The starting design was an 88-residue minibinder that lay against an acyl carrier protein from Azospirillum, presenting its second and third helices to the target. Everything said here about structures and binding comes from computational prediction rather than measurement.

Target sequence: MSRKEMVLGTVVCAIRAYLGNDSASLTGDTRLEEAFGIDSTEMVCIVVDLEKELGISLKGMKFSILQTPDDLVAAILDRMPTAVA

Starting design: NSINVTFEELEIILKIEEKELVKAIETIFSGLGMEEDAKNNVDLANMQFSDFYRALESYKKNGLDVQELAEIIKGKIEVLIDYIKSFL

Predicted structure:
Amino acid sequence: MSRKEMVLGTVVCAIRAYLGNDSASLTGDTRLEEAFGIDSTEMVCIVVDLEKELGISLKGMKFSILQTPDDLVAAILDRMPTAVA
Amino acid sequence: NSINVTFEELEIILKIEEKELVKAIETIFSGLGMEEDAKNNVDLANMQFSDFYRALESYKKNGLDVQELAEIIKGKIEVLIDYIKSFL
């Protein structure tokens, strides 16, 4: 399982937990506001939960580009430690 | 339950709150040399208040309860403020 796939799973679980629906149909390209009514306040809540779960800071990220789970995955991967020097 | 507002009064209050919050973000973050965080949090605040104006228009159009909307927005502003404070 790739690192991207593991992070996507974490993101999807966090969104489902926020929605209170473990069965919510989500893909990486689901437009969260259109599909579930997730607004910018709810996105902040999801981001804060992901920071706590993953032990990282997402400070400095632009919320205006966060429309899909893939957008969250990209922001997380950009801020996770890598072996690249 | 504290103050009854009209849709027009709520819109005025929100415009004042947005301007005051943006000014506070800029003053505090720029004063600490956190210019990029200032920009990002101003953008976030503007984005959230845009959501509030859209919800206000939707509630007005559909004859929904403006007092309910005011309480929802108050809670969302508290979330925003707490998030911004977490940078400090």
């Amino acid at each position: 399982m790739s690192r991207k796939e593991m992070v996507l799973g974490t993101v999807v679980c966090a969104i489902r937990a926020y929605l209170g629906n473990d069965s919510a149909s989500l893909t990486g390209d689901t437009r969260l506001e259109e599909a579930f009514g997730i607004d910018s306040t709810e996105m902040v809540c999801i981001v804060v939960d992901l920071e706590k779960e993953l032990g990282i800071s997402l400070k400095g990220m632009k919320f205006s580009i966060l429309q899909t789970p893939d957008d969250l995955v990209a922001a997380i991967l950009d801020r996770m430690p890598t072996a690249v020097a | 339950n504290s103050i009854n507002v009209t849709f027009e009064e709520l819109e005025i209050i929100l415009k004042i709150e947005e301007k005051e919050l943006v000014k506070a973000i800029e003053t505090i973050f720029s004063g600490l040399g956190m210019e990029e965080d200032a920009k990002n949090n101003v953008d976030l605040a503007n984005m959230q208040f845009s959501d509030f104006y859209r919800a206000l228009e939707s509630y007005k159009k559909n004859g929904l309860d403006v007092q309910e909307l005011a309480e929802i927005i108050k809670g969302k502003i508290e979330v925003l403020i707490d998030y911004i404070k977490s940078f400090l």

On helix 2 of the binder, Leu44 and Met47 covered a patch formed by the target's Ser40, Val44, Phe63 and Ser64. Gln48 and Asp51 hydrogen bonded to the target's Ser40, Arg54 paired with its Glu33, and Asn40 reached the backbone of its Gly60. On helix 3, Lys76 formed a salt bridge with the target's Asp39, Val79 rested on its Thr41, and Tyr83 spread over a largely nonpolar surface around its Val44. Ser86 and Phe87 met the target's loop residue Lys59. Each candidate carried one substitution in the binder and was compared with the baseline, the best design up to that point.

With L44N, binding to the target was predicted to be far poorer. The binder's Leu44, on helix 2, had packed against the target's Val44 and Phe63, whereas the asparagine variant could not be placed with confidence. Asparagine is close to leucine in size, but its amide needs hydrogen-bond partners, which these greasy side chains presumably could not supply.

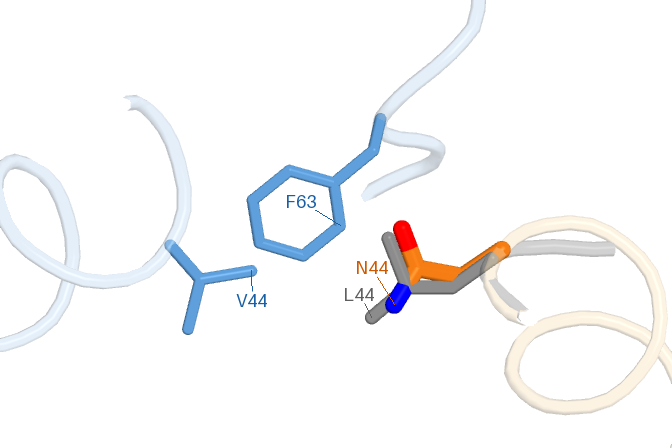
L44N laid onto the earlier design's pose near the target's Val44 and Phe63, with the old side chain in gray, the new one in orange and target residues in blue. In every panel, a dashed line is a polar contact in that particular model; the text goes by what most predictions agree on, which may be fewer bonds.

The modeled complex suggested that Q48S greatly loosened binding relative to the baseline. Gln48, one turn further along helix 2, had packed against and hydrogen bonded to the target's Ser40 and Thr41. No reliable pose emerged with serine, which is small and polar and may have covered too little of this surface.

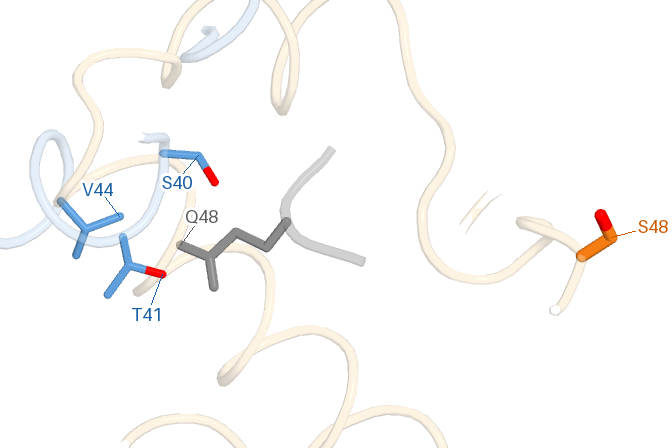
Q48S superimposed on the earlier pose, with the target's Ser40, Thr41 and Val44.

Our calculations indicated that Y83M strongly disfavored complex formation. From helix 3, the tyrosine had lain across the target's Val44, Val48, Lys59 and Phe63; with methionine, the binder's position was uncertain. Both residues can make nonpolar contacts, so the loss probably reflected shape, a thin, flexible chain being a poor substitute for a broad, rigid ring.

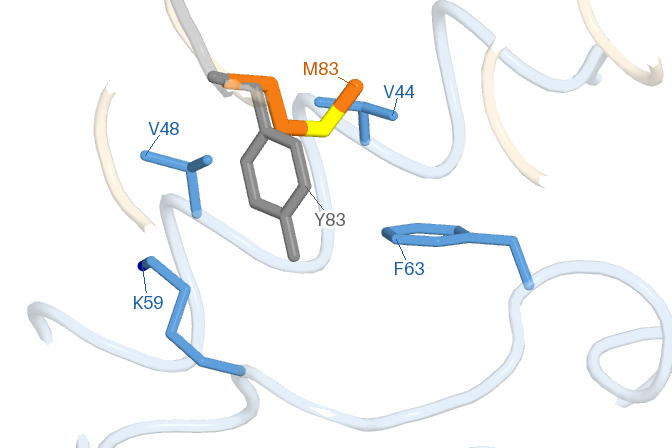
Y83M laid onto the earlier pose beside the target's Val44, Val48, Lys59 and Phe63.

The predicted interaction between the target and the Q48R variant suffered severely. The glutamine's contacts with the target's Ser40 and Thr41 gave way to no well-defined arrangement. Arginine can donate hydrogen bonds, but its length and charge were probably hard to accommodate so close to the target's helix.

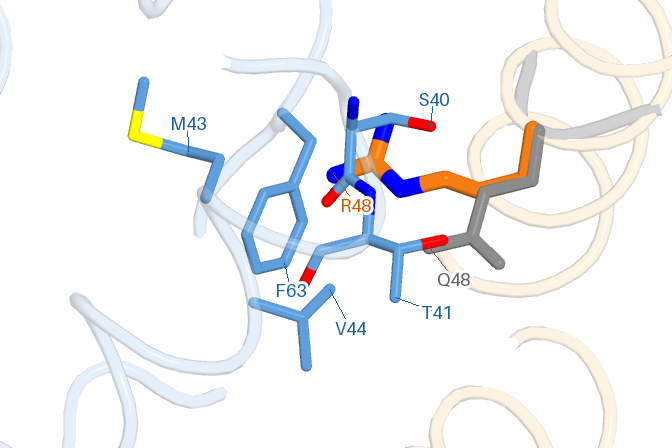
Q48R overlaid on the earlier pose among the target's Ser40, Thr41, Met43, Val44 and Phe63.

When D51N was made, the expected binding was much poorer. Asp51, on helix 2, had hydrogen bonded to both the side chain and the backbone of the target's Ser40, while lying near the like charges of its Glu33 and Asp39. Removing the charge might have relieved repulsion, yet the variant had no dependable pose. The carboxylate, a stronger hydrogen-bond acceptor than an amide, seemed to be worth its electrostatic cost.

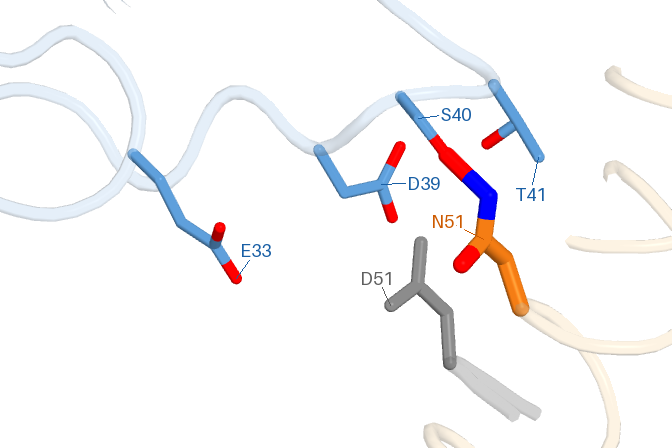
D51N with the target's Glu33, Asp39, Ser40 and Thr41.

In the modeled complex, V79L loosened binding, though less drastically. Val79, on helix 3, had sat against the target's Thr41, and the leucine variant was not confidently docked. Since the substitution preserved hydrophobicity, the longer side chain may simply have crowded the contact.

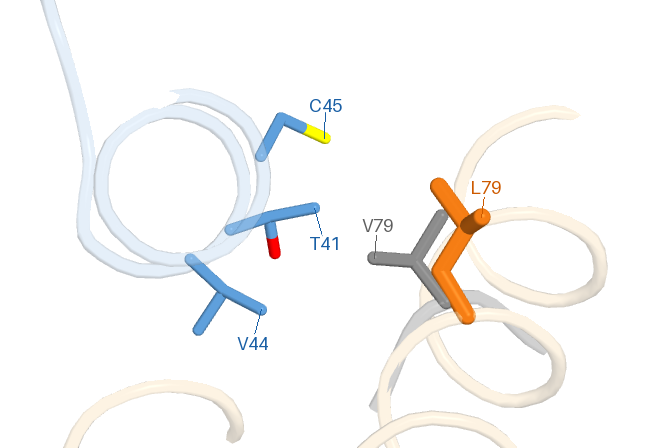
V79L beside the target's Thr41, Val44 and Cys45.

By our calculations, D51S heavily disfavored the complex. In place of the aspartate's hydrogen bonds to the target's Ser40, there was again no trustworthy pose. Serine retains a polar group but is shorter and uncharged, which supported the inference that polarity alone could not replace the carboxylate.

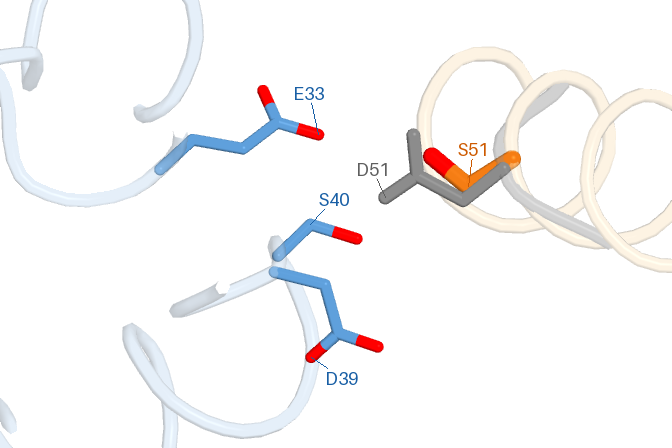
D51S laid onto the earlier pose near the target's Glu33, Asp39 and Ser40.

For the D37T variant, the computed interaction with the target suffered. Asp37, early in helix 2, had only grazed the target's Gly60, and threonine made no persistent contact. So marginal a change at the interface did not explain the loss.

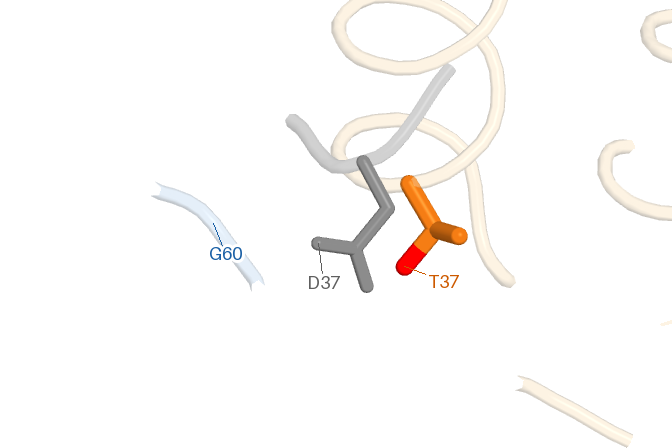
D37T and the target's Gly60.

With K76E, binding was likely to be far poorer. Lys76, on helix 3, had formed a salt bridge with the target's Asp39 and packed against its Thr41. The glutamate variant found no convincing placement, plausibly because reversing the charge replaced an attraction with a repulsion.

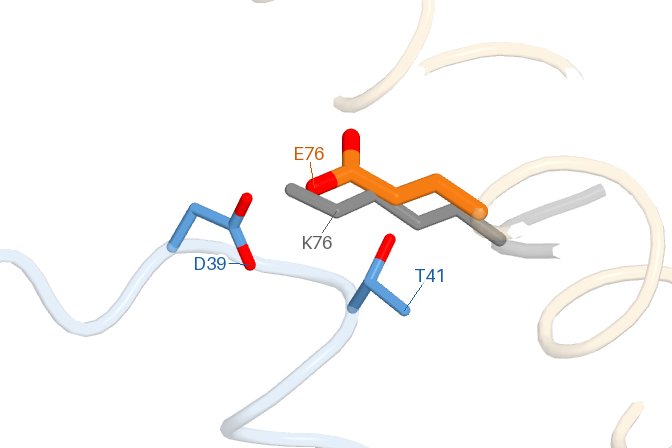
K76E next to the target's Asp39 and Thr41.

The model suggested that M47R sharply loosened binding compared with the baseline. Met47, on helix 2, had fitted against the target's Ser40, Phe63 and Ser64, but the complex became ill defined with arginine. A bulky, charged group was probably a poor match for a close-fitting, uncharged site.

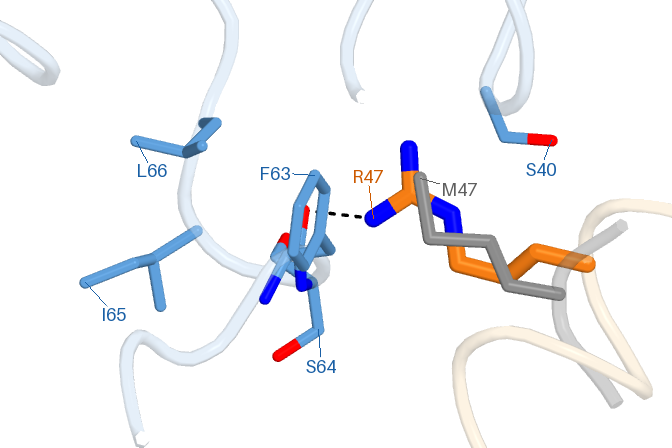
M47R among the target's Ser40, Phe63, Ser64, Ile65 and Leu66.

Our calculations indicated that K76Y strongly disfavored association. The lysine's contacts with the target's Asp39 and Thr41 were once more replaced by an uncertain pose. Because neutral tyrosine was also poorly tolerated, avoiding repulsion did not appear sufficient; the position seemed to need the positive charge or flexible reach of lysine.

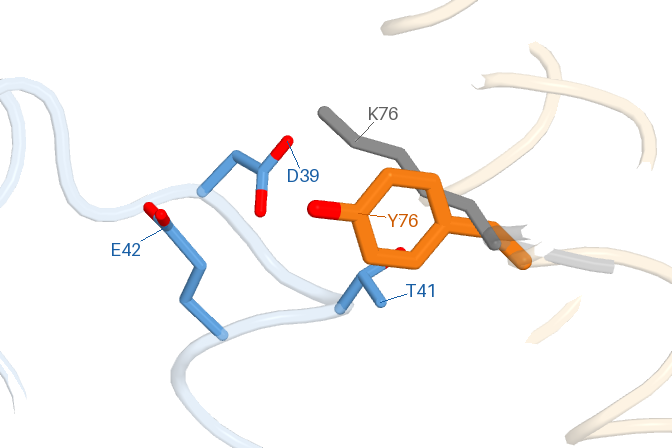
K76Y superimposed on the earlier pose, with the target's Asp39, Thr41 and Glu42.

The predicted interaction between the target and the A55D variant benefited, and this candidate became the baseline. Ala55, on helix 2, had made no steady contact. The aspartate lay near the target's Asp39, a like charge, and the binder's Gln48 lost its hydrogen bond to the backbone of the target's Ser40. Neither change would ordinarily help, so the contacts left the gain unexplained.

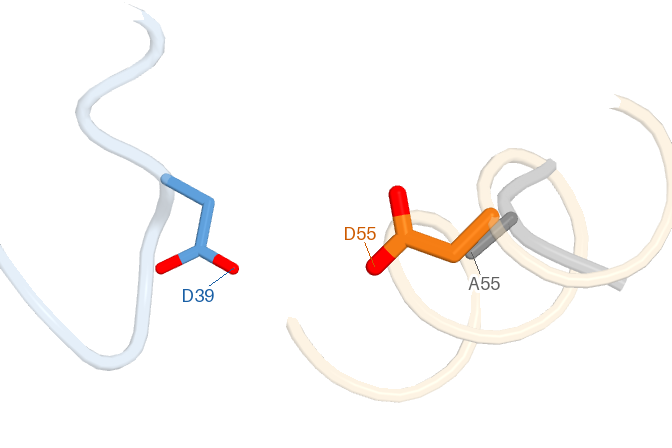
A55D and the target's Asp39.

When D43E was added to this new baseline, binding was expected to be comparable. Asp43, on helix 2, had not consistently touched the target, whereas the longer glutamate hydrogen bonded to the target's Ser64. A bond at the edge of an interface competes with water and may yield little net gain. The substitution was not retained.

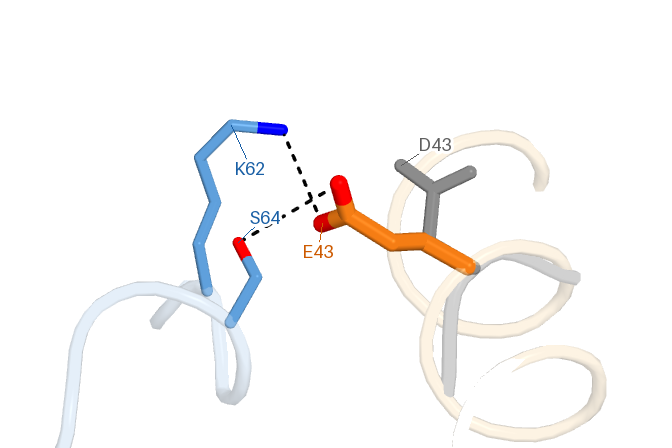
D43E near the target's Lys62 and Ser64.

The modeled complex suggested that F87Y left binding essentially unchanged. At the end of helix 3, tyrosine packed against the target's Lys59 as phenylalanine had, and added a hydrogen bond to the backbone of its Gly60. The binder's Gln48 regained its backbone bond to the target's Ser40, and Val79 reached the target's Val44. However, Tyr83 lost contact with the target's Val48, and Asn40 exchanged a hydrogen bond to the target's Lys62 for packing. These shifts may have canceled out, and the baseline stood.

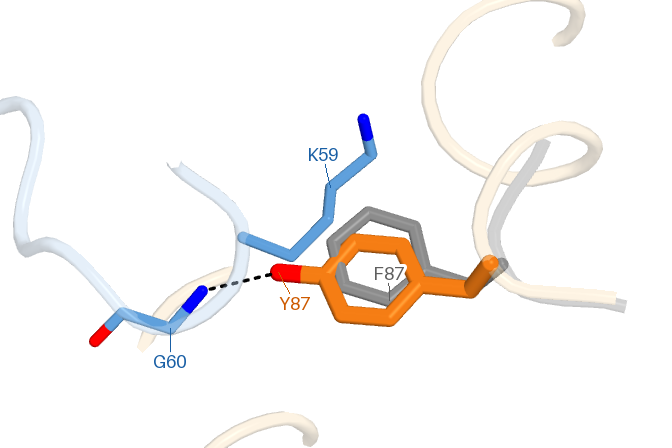
F87Y with the target's Lys59 and Gly60.

According to our calculations, M47F markedly disfavored complex formation. Phenylalanine touched the same target residues as methionine, namely Ser40, Phe63 and Ser64. Elsewhere, the binder's Gln48 recovered its bond to the target's Ser40 backbone, while Asn40 lost its bond to the target's Lys62. These changes hardly accounted for so large a loss, but together with M47R the result suggested that the site suited a slender, adaptable, uncharged side chain.

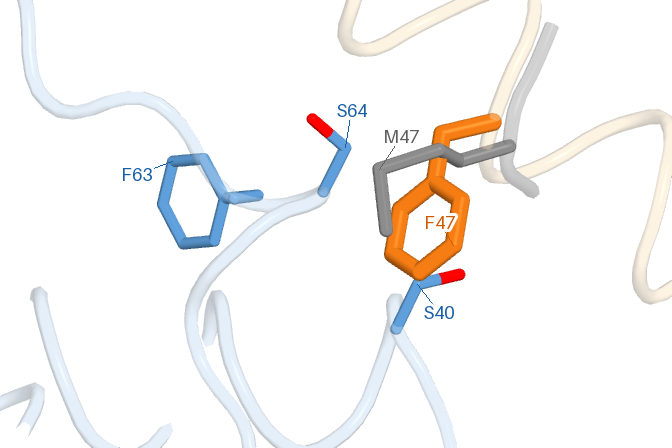
M47F against the target's Ser40, Phe63 and Ser64.

The computed interaction of the D51P variant with the target suffered. Proline packed against the target's Asp39 but gave up the aspartate's hydrogen bonds to its Ser40. The binder's Gln48 gained contacts with both of those residues, Asp55 no longer lay near the target's Asp39, and Asn40 lost its bond to the target's Lys62. As with asparagine and serine, relief from like charges apparently failed to repay the loss of the carboxylate, and proline may also have strained the helix.

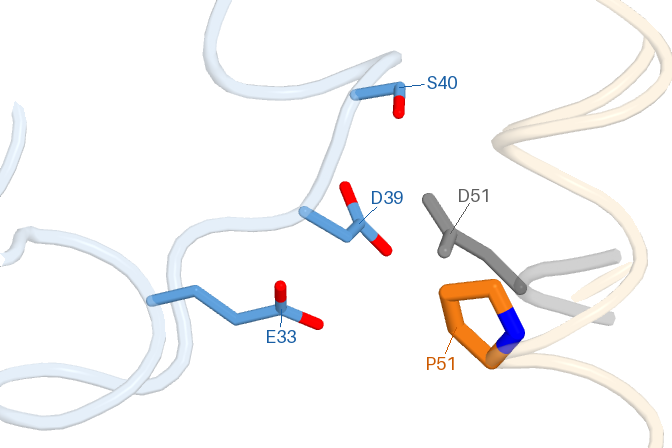
D51P beside the target's Glu33, Asp39 and Ser40.

With Q48V, binding was predicted to be far better, and the substitution was carried forward alongside A55D. In the baseline, Gln48 had hydrogen bonded to the target's Thr41. Valine instead packed against the target's Ser40, and the binder's Asp51 gained packing against the target's Asp39. Given the losses with serine and arginine, a compact nonpolar group may have offered the closest fit, although those two were tried before A55D was present.

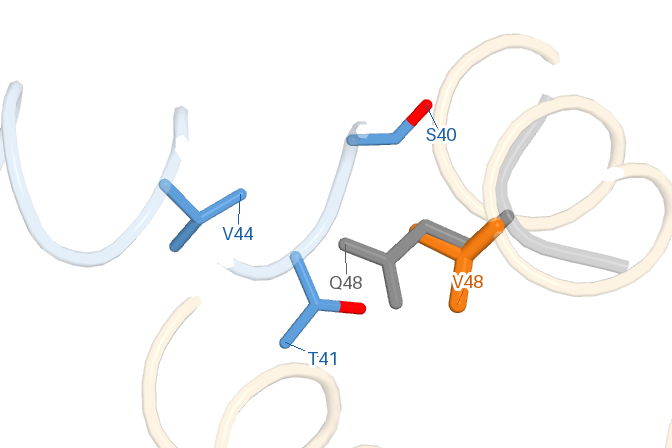
Q48V with the target's Ser40, Thr41 and Val44.

The best design overall was therefore Q48V/A55D, which had a confidently modeled interface and was predicted to bind far better than the starting design.

Final design: NSINVTFEELEIILKIEEKELVKAIETIFSGLGMEEDAKNNVDLANMVFSDFYRDLESYKKNGLDVQELAEIIKGKIEVLIDYIKSFL

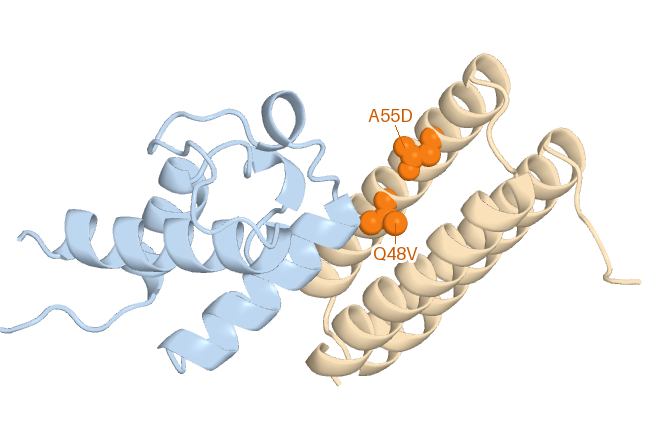
The whole final complex, with the target in pale blue, the binder in pale orange and the side chains that differ from the start as orange spheres.

Taken together, the predictions favored a binder that covered the target's Ser40, Thr41, Val44 and Phe63 with closely fitted, mostly nonpolar side chains: leucine at binder position 44, flexible methionine at 47, compact valine at 48 and 79, and the broad ring of tyrosine at 83. Around this core they favored a carboxylate at 51 to hydrogen bond with the target's Ser40, despite the acidic neighbors, and lysine at 76 to pair with its Asp39. Aspartate was also preferred at 37 and 55, for reasons the contacts did not reveal. The final model included salt bridges from the binder's Glu36 and Arg54 to the target's Lys62 and Glu33, respectively, although neither binder position was varied.

The changes to avoid, on these predictions, were polar or charged replacements in the nonpolar core, bulkier side chains at 47, 48 or 79, and loss of the ring at 83 or the charge at 51 or 76. Extra hydrogen bonds at the rim, from positions 43 and 87, brought no computed benefit, while the largest predicted gain came from exchanging a hydrogen bond for nonpolar packing against the target's Ser40.